The target was a MazG family protein, with this sequence: MGTMDKIIKLSMENEKSLEQIALKMSEEVGEVSQALLSHLKASGSEYKKLGAEDVIEECVDVMIVAYSLIFKLGGNNSDIHRLTREKVDKWEEKVRG

The starting binder was an antibody Fv, numbered sequentially along each chain: VH: EVQLQQSGAELVKPGSSVKISCKTSGDGFTRSHINWVKQSHGKSLEWIGNIFPLMDVTRYNQKFKGKATLTVDKSSSTAYIQLNSLTSEDSAVYYCARSDYPVSEDGISGFEYWGQGTTLTVSS VL: DIVMTQSPASLSASVGDTVTITCRASEFIRNAVTWYQQKQGGSPQLLVYAASNLADAVPSRFSGSGSGTQFSLKINRLQPEDFGTYYCQHVSGLLSAFGGGTKLEIK

In silico complex, binder last:
């Protein structure tokens, strides 16, 4: 069983409501911000990079919760790929003018 | 074994409403999409919409918004489509079809199970 | 909206022939294509999902291919039981669209 299949299965077994998942996502985004602010305030410890890895880990938590919300709403990987391509194409259009 | 049993044929007058049922057997009703498909005589299949019973989420083809309403009764594992303000253009065979939520990283499973179809005839 | 353009609309072939049916998506859909067979008087039956995976109990003479916007269903060594109508479909959790169908007549 691959990692994405496991996320799908766990999302479908999870008893959380859509509102609870959305609140969890907000919490995880807050933890990204908290980790990044802590990392920047720790700049006086230039020999350490623990804050950067912590920020990356919190971003992964955001991604997992976002996937769970998408799957609970009845979306799937085909929806994710299609919408991601559409959004990235629009972003490219803006950058190039 | 998953089986979808639809309600019987309907003959109705223009302007009325009809409700077609789709009872599924087997496990997994709440974790699957229940899709509805229209097939007019001699024409292609048209996707009407789906319902995801786990979270009671519905999606509609824009063409059928206001025409169709999709509901479920989880306790009886039964999905319903209600068609309103019927005209002769609504005469067709209506199918329910079940798509289990995919477990592969490709995320696509198709409509594995189909009901037998319900013929709707709208005539004056 | 995603439009699936299927061709040909009809096809006549002999038992033993190899035929190919094509389907073009109006947008990039990666591999989100399914194929169905519908025999006269019956419900559609799943043949291929995710562009190239055969559904259970489907004979290996059927194969699907394609990615992005161009997709094909190939039937090798046509049998009498293969006549009917074939449909491609883009399917996702949020939307679906069928192609116009291909009526396959066996001569």
């Amino acid at each position: 069983m691959g990692t994405m299949d496991k996320i799908i299965k766990l999302s479908m077994e999870n008893e959380k409501s859509l509102e609870q998942i959305a609140l969890k996502m907000s919490e995880e985004v807050g933890e990204v911000s908290q980790a990044l602010l802590s990392h920047l305030k720790a700049s006086g410890s230039e020999y350490k990079k623990l804050g950067a890895e912590d920020v990356i880990e919190e971003c992964v938590d955001v991604m997992i919760v976002a996937y769970s919300l998408i799957f609970k709403l009845g979306g799937n990987n085909s929806d994710i790929h299609r919408l991601t391509r559409e959004k990235v194409d629009k972003w490219e259009e803006k950058v190039r003018g | 074994e998953v089986q979808l049993q639809q309600s019987g044929a309907e003959l109705v007058k223009p302007g009325s409403s009809v409700k077609i049922s789709c009872k599924t057997s087997g496990d997994g009703f709440t974790r699957s999409h229940i899709n509805w498909v229209k097939q007019s005589h001699g024409k292609s299949l048209e996707w009407i919409g789906n319902i995801f019973p786990l979270m009671d989420v519905t999606r509609y083809n824009q063409k059928f918004k206001g025409k169709a309403t999709l509901t479920v009764d989880k306790s009886s594992s039964t999905a319903y489509i209600q068609l309103n303000s019927l005209t002769s253009e609504d005469s067709a065979v209506y199918y329910c079809a079940r798509s289990d939520y995919p477990v592969s990283e490709d995320g696509i499973s198709g409509f594995e199970y189909w009901g037998q179809g319900t013929t709707l005839t709208v005539s004056s | 909206d995603i439009v699936m353009t299927q061709s040909p609309a009809s096809l006549s072939a002999s038992v033993g022939d190899t035929v190919t049916i094509t389907c073009r998506a109006s947008e990039f859909i990666r591999n989100a294509v399914t194929w169905y067979q519908q025999k006269q008087g019956g419900s559609p039956q799943l043949l291929v999902y995710a562009a190239s995976n055969l559904a259970d109990a489907v004979p290996s003479r059927f194969s699907g291919s394609g990615s992005g916007t161009q997709f094909s269903l190939k039937i090798n060594r046509l049998q009498p039981e293969d006549f009917g109508t074939y449909y491609c479909q883009h399917v996702s959790g949020l939307l679906s669209a069928f192609g116009g169908g291909t009526k396959l007549e066996i001569k």

All structures and changes in binding described here were predicted by computer, and none was measured in the lab.

## Trial 1: VL 32 and 92

With VL A32L+S92N, the binder was predicted to bind less strongly than the starting design, which remained the incumbent, or best design so far. Neither could be placed reliably on the target, so contacts could not explain the loss.

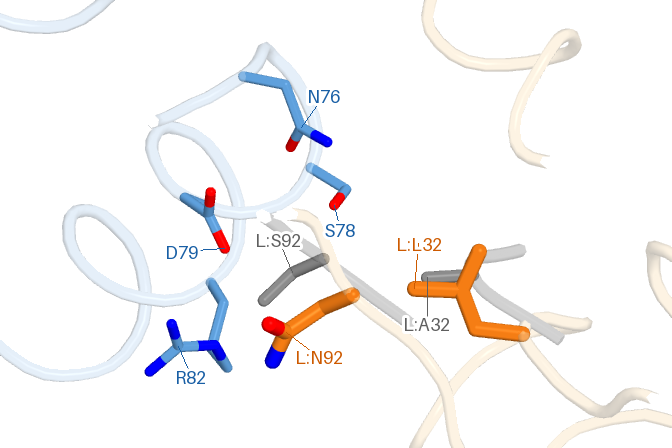
VL A32L+S92N is shown with target Asn76, Ser78, Asp79 and Arg82, with old side chains gray, new ones orange and target residues blue. Only one of the repeated predictions is pictured each time, with dashes for its possible hydrogen bonds; the description keeps to bonds found in a majority of the models.

## Trial 2: VL 93 and 95

Carrying VL G93T+L95V, the binder was expected to be weaker than the incumbent. Both edits put β-branched side chains into CDR-L3, but the binding geometry stayed too uncertain to interpret.

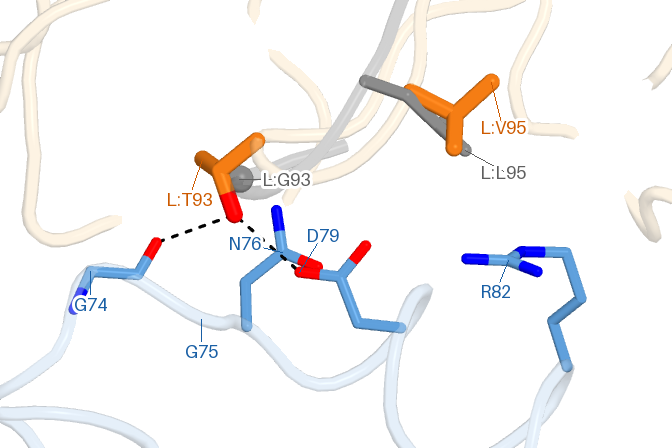
VL G93T+L95V is shown with target Gly75, Asn76, Asp79 and Arg82.

## Trial 3: VH 103 and VL 28

Versus the incumbent, VH V103M + VL F28E was predicted to bind far better, and both edits were kept. A credible pose emerged for the first time. VH Met103 in CDR-H3 lay against Ile8, Lys9 and Met12 on a target helix, where a long, flexible, nonpolar side chain plausibly fitted well. VL Glu28 in CDR-L1 rested against target Arg85 and made a backbone hydrogen bond to it. This trial alone could not divide the credit.

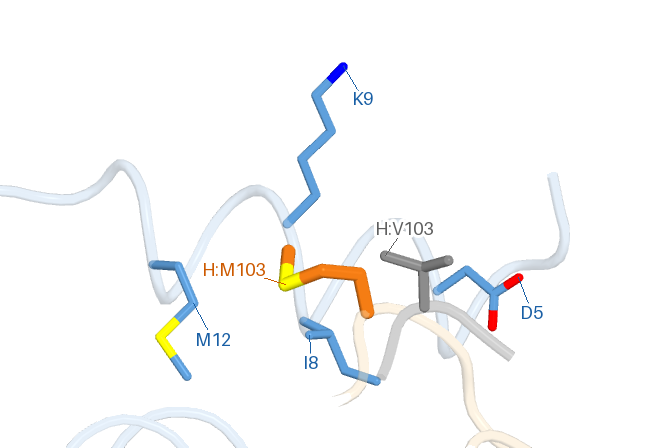
VH V103M is shown with target Asp5, Ile8, Lys9 and Met12.

## Trial 4: VH 103 and VL 27

With VH M103N + VL E27H, predicted binding was much weaker. The shorter, polar VH Asn103 kept none of methionine's hold on the target helix. VL His27 only grazed target Arg85, giving up the glutamate's salt bridge, although it also removed a negative charge near target Glu86. VH Met55 and Tyr101 lost some packing too. Either edit could have done the damage.

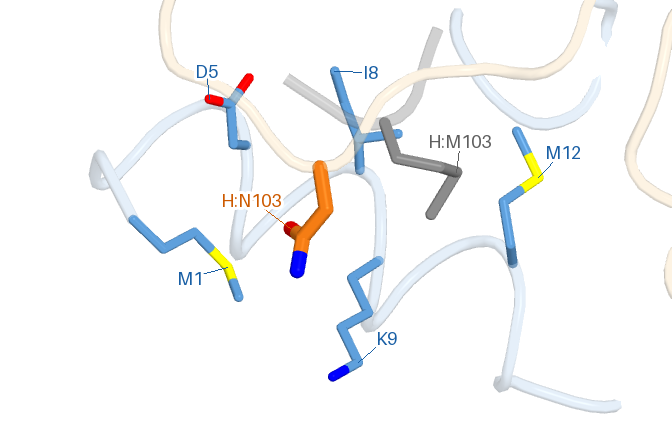
VH M103N is shown with target Ile8, Lys9 and Met12.

## Trial 5: VH 52 and VL 93

Carrying VH F52L + VL G93Y, the binder was modelled as far weaker and no longer had a reliable pose. In the incumbent, VH Phe52 sat against target Met12, Lys72, Leu73 and Gly74, while VL Gly93 made a backbone hydrogen bond to target Asp79. Leucine may have underfilled the first site, or tyrosine may have crowded the second.

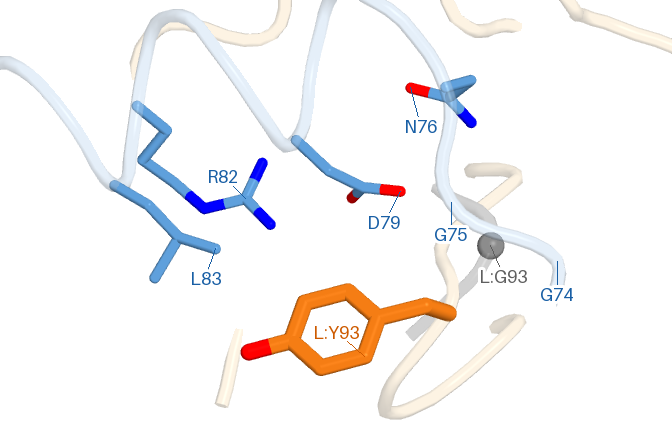
VL G93Y is shown with target Gly75, Asn76, Asp79 and Arg82.

## Trial 6: VH 105 and VL 30

Against the incumbent, VH E105Y + VL R30D was computed to bind better, and the pair was carried forward. VH Glu105 had touched target Met4 but held its negative charge near target Asp5. Tyrosine kept the Met4 contact and the backbone hydrogen bond to Asp5. It added packing against target Ile8, Phe71 and Asn77, a backbone hydrogen bond to Asn77 and a hydrogen bond to His81.

VL Arg30 had simply leaned on target His81. Aspartate hydrogen-bonded to it and formed a salt bridge with target Arg85, while VL Glu27 lost its own bridge to that arginine. Both edits appeared to improve the match of charges, so either or both could have helped.

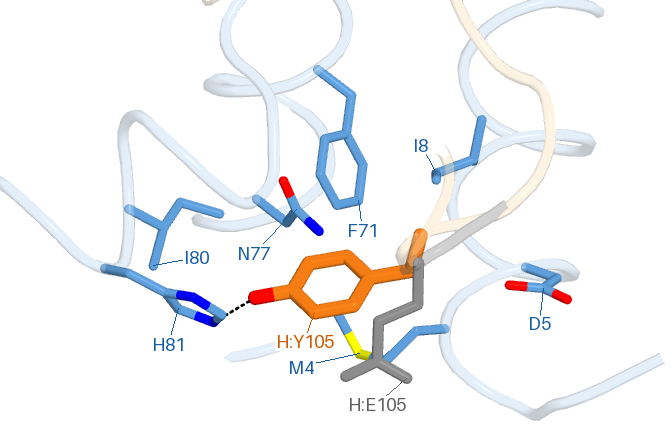
VH E105Y is shown with target Met4, Asp5, Ile8, Phe71, Asn77 and His81.

## Trial 7: VH 108 and VL 93

Edited by VH I108M + VL G93D, the binder was predicted to bind far less strongly. VH Ile108 had only brushed target Asn77, and methionine found no lasting contact. VL Asp93 gained a hydrogen bond to target Asn76 but lost the backbone bond to target Asp79 and placed a like charge beside it, a likely penalty. Both hydrogen bonds to target His81 also disappeared.

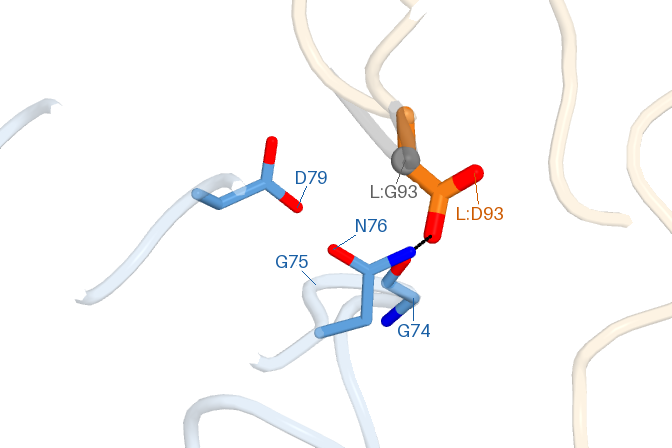
VL G93D is shown with target Gly74, Gly75, Asn76 and Asp79.

## Trial 8: VH 31

Carrying VH R31L, the binder was expected to be stronger, and it became the incumbent. The CDR-H1 arginine had scarcely reached target Met12 and Glu13, whereas leucine settled against Met12. Nonpolar packing on this methionine was apparently worth more than a positive charge loosely placed near a glutamate.

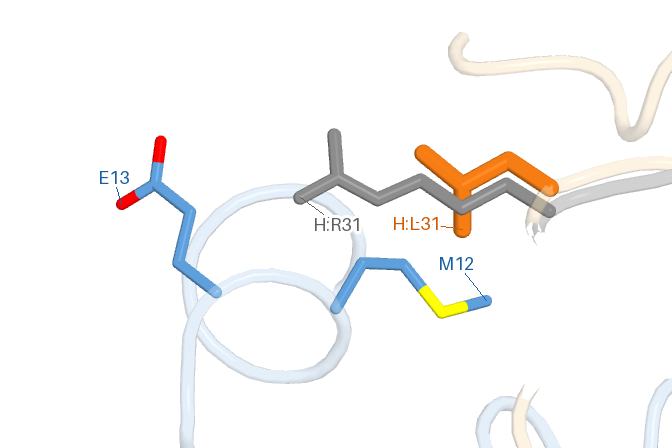
VH R31L is shown with target Met12 and Glu13.

## Trial 9: VH 54 and VL 94

Versus the incumbent, VH L54F + VL L94F was predicted to bind about equally well and was not adopted. VH Phe54 turned glancing contacts with target Met12 and Lys72 into packing. VL Phe94 kept leucine's contacts with target Gly75 and Asp79 and added Leu73, while VH Tyr101 lost its packing on target Asn76. Larger side chains touched more of the target without evident benefit.

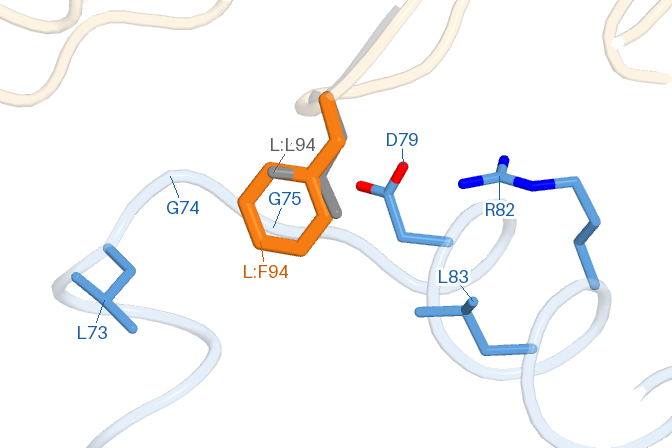
VL L94F is shown with target Leu73, Gly75 and Asp79.

## Trial 10: VH 52

With VH F52Y, the binder was computed to bind less strongly. The ring still met target Leu73 and Gly74 but lost Met12 and Lys72. Tyrosine differs from phenylalanine only by a hydroxyl, which suggested that this site had little room or no partner for a polar tip.

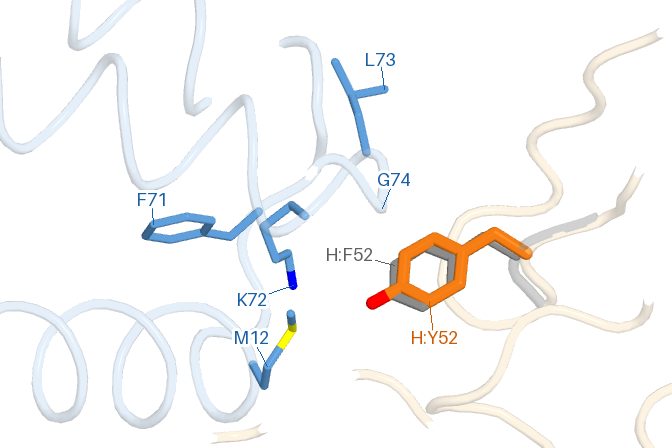
VH F52Y is shown with target Met12, Lys72, Leu73 and Gly74.

## Trial 11: VL 28

Carrying VL E28F, the binder was predicted to be about as strong as the incumbent, which stayed in place. The restored phenylalanine made the same packing contact and backbone hydrogen bond with target Arg85 as glutamate had. This pointed to VH Met103 as the main source of the gain in trial 3, although other positions had changed since.

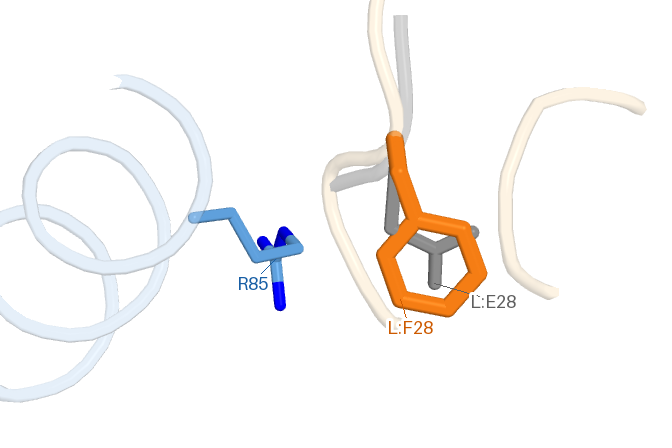
VL E28F is shown with target Arg85.

## Trial 12: VL 92

Compared with the incumbent, VL S92K was modelled as binding far worse. Serine had hydrogen-bonded to target Asp79. Despite its complementary charge, lysine formed no salt bridge there and only skimmed target Ser78 and Arg82. VL Gly93 gained a backbone bond to target Ser78, and VH Tyr105 lost its bond to target His81. Lysine was probably too long for the site and shifted the pose.

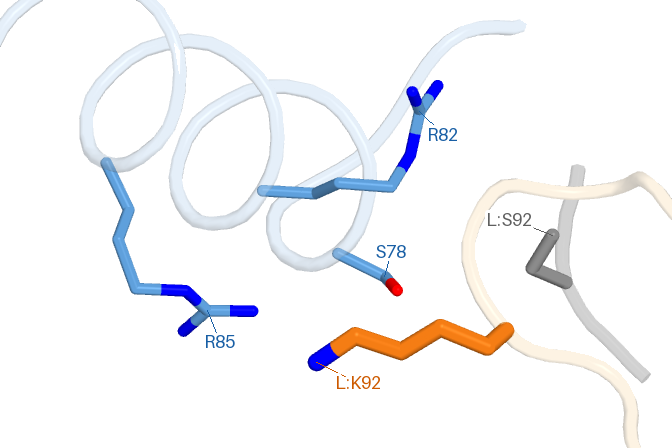
VL S92K is shown with target Ser78, Arg82 and Arg85, with the old binder laid onto the new pose.

## Trial 13: VL 93

With VL G93D alone, the binder was expected to bind less strongly. Aspartate again replaced the backbone hydrogen bond to target Asp79 with a close approach of like charges. New hydrogen bonds from VH Tyr105 and Asp106 to target Asn77 evidently did not offset this and other lost contacts. The drop was smaller than in trial 7, hinting that VH I108M had also hurt there, though the incumbents differed.

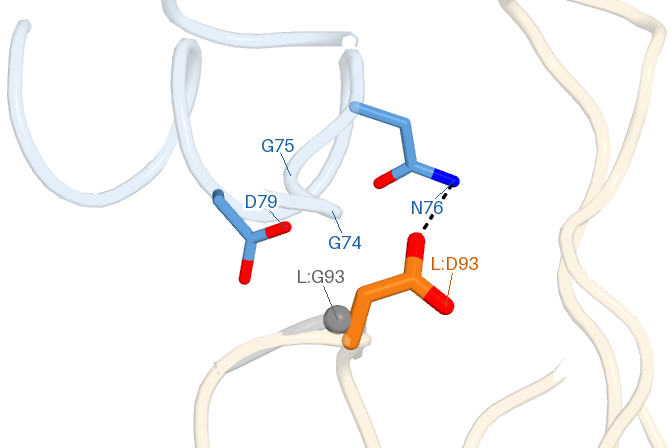
VL G93D is shown with target Gly74, Gly75, Asn76 and Asp79.

## Trial 14: VH 101 and 106

Carrying VH Y101R+D106Y, the binder was predicted to be far weaker. VH Tyr101 had spanned target Ile8, Met12 and the Gly74 to Asn76 loop, hydrogen-bonding to the backbone of Gly75. Arginine held none of these contacts. VH 106 remained peripheral, with aspartate grazing target Asn77 and tyrosine also grazing Asp5. Losing the ring at VH 101 seemed the likelier cause, but that edit was not tested alone.

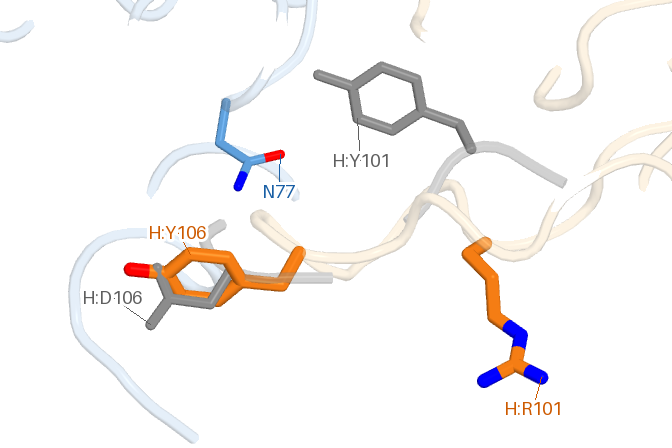
VH Y101R+D106Y is shown with target Asn77, with the old binder laid onto the new pose.

## Trial 15: VH 105 and VL 95

Versus the incumbent, VH Y105D + VL L95M was computed to bind worse. VH Asp105 kept both backbone hydrogen bonds and the contact with target Met4, but lost the remaining packing and the bond to target His81. It also returned a negative charge to the vicinity of target Asp5. VL Met95 barely reached target Arg82, against which leucine had rested, so both edits may have contributed.

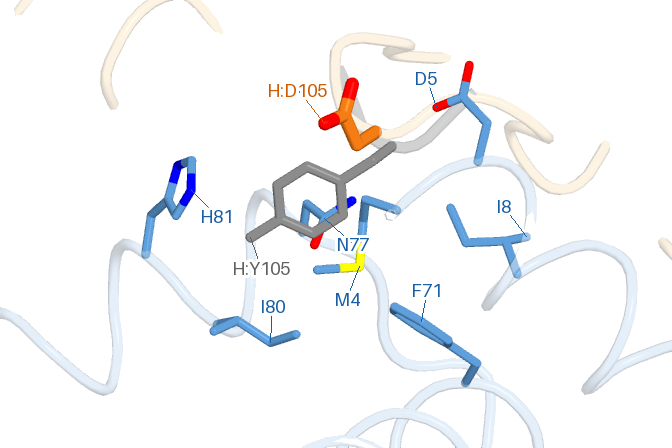
VH Y105D is shown with target Met4, Asp5, Ile8, Phe71, Asn77 and His81.

## Trial 16: VL 28

With VL E28H, the binder was predicted to bind about as strongly, and glutamate was retained. Histidine kept the same packing and backbone hydrogen bond with target Arg85. Three quite different side chains had now behaved alike, consistent with a contact that relied mainly on the backbone.

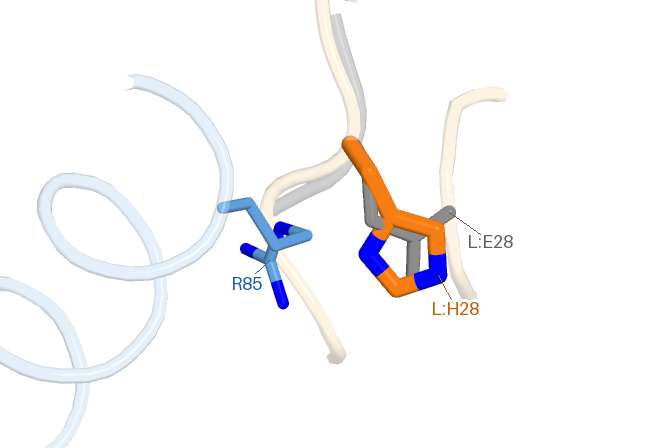
VL E28H is shown with target Arg85.

## Trial 17: VH 105 and VL 29

Carrying VH Y105I + VL I29V, the binder was expected to be little different from the incumbent, and the pair was not kept. VH Ile105 preserved packing against target Met4, Ile8, Phe71 and Asn77, but lost the hydrogen bonds to Asn77 and His81. At VL 29, valine made only faint contact with target Arg85, as isoleucine had. Nonpolar coverage at VH 105 therefore seemed to matter more than those two bonds.

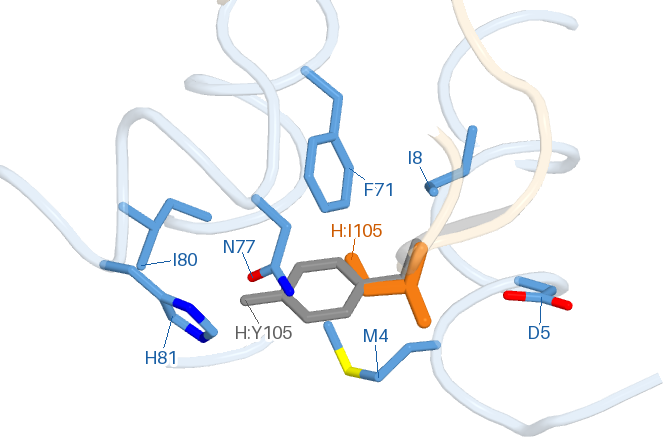
VH Y105I is shown with target Met4, Ile8, Phe71, Asn77 and His81.

## The final design

The best design was the incumbent from trial 8, carrying VH R31L+V103M+E105Y and VL F28E+R30D. It was predicted to bind far better than the start, with moderate confidence in the modelled interface.

Its sequence was: VH: EVQLQQSGAELVKPGSSVKISCKTSGDGFTLSHINWVKQSHGKSLEWIGNIFPLMDVTRYNQKFKGKATLTVDKSSSTAYIQLNSLTSEDSAVYYCARSDYPMSYDGISGFEYWGQGTTLTVSS VL: DIVMTQSPASLSASVGDTVTITCRASEEIDNAVTWYQQKQGGSPQLLVYAASNLADAVPSRFSGSGSGTQFSLKINRLQPEDFGTYYCQHVSGLLSAFGGGTKLEIK

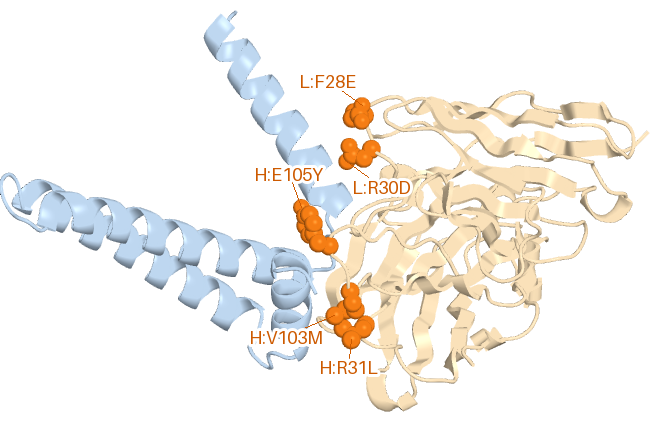
The final complex is shown with the target pale blue, the binder pale orange and side chains that differ from the start as orange spheres.

## What the target wanted

On VH, the predictions favored nonpolar coverage of target Met4, Ile8 and Met12 and the stretch from Phe71 to Asn77. That meant leucine at VH 31, phenylalanine at 52, tyrosine at 101, methionine at 103, and tyrosine or isoleucine at 105, with the last three positions inferred from paired edits.

On VL, they favored small residues, Ser92 and Gly93, hydrogen-bonding to target Asp79. VL Leu94 and Leu95 supplied packing nearby, and VL Asp30 plausibly helped by pairing with target Arg85. VL 28 tolerated every side chain tried.

The predictions argued against acidic side chains near target Asp5 or Asp79, lysine at VL 92, tyrosine at VH 52, and probably asparagine at VH 103 and arginine at VH 101. Every design that replaced VL Gly93 fared worse, and added bulk at VH 54 and VL 94 together brought no predicted gain.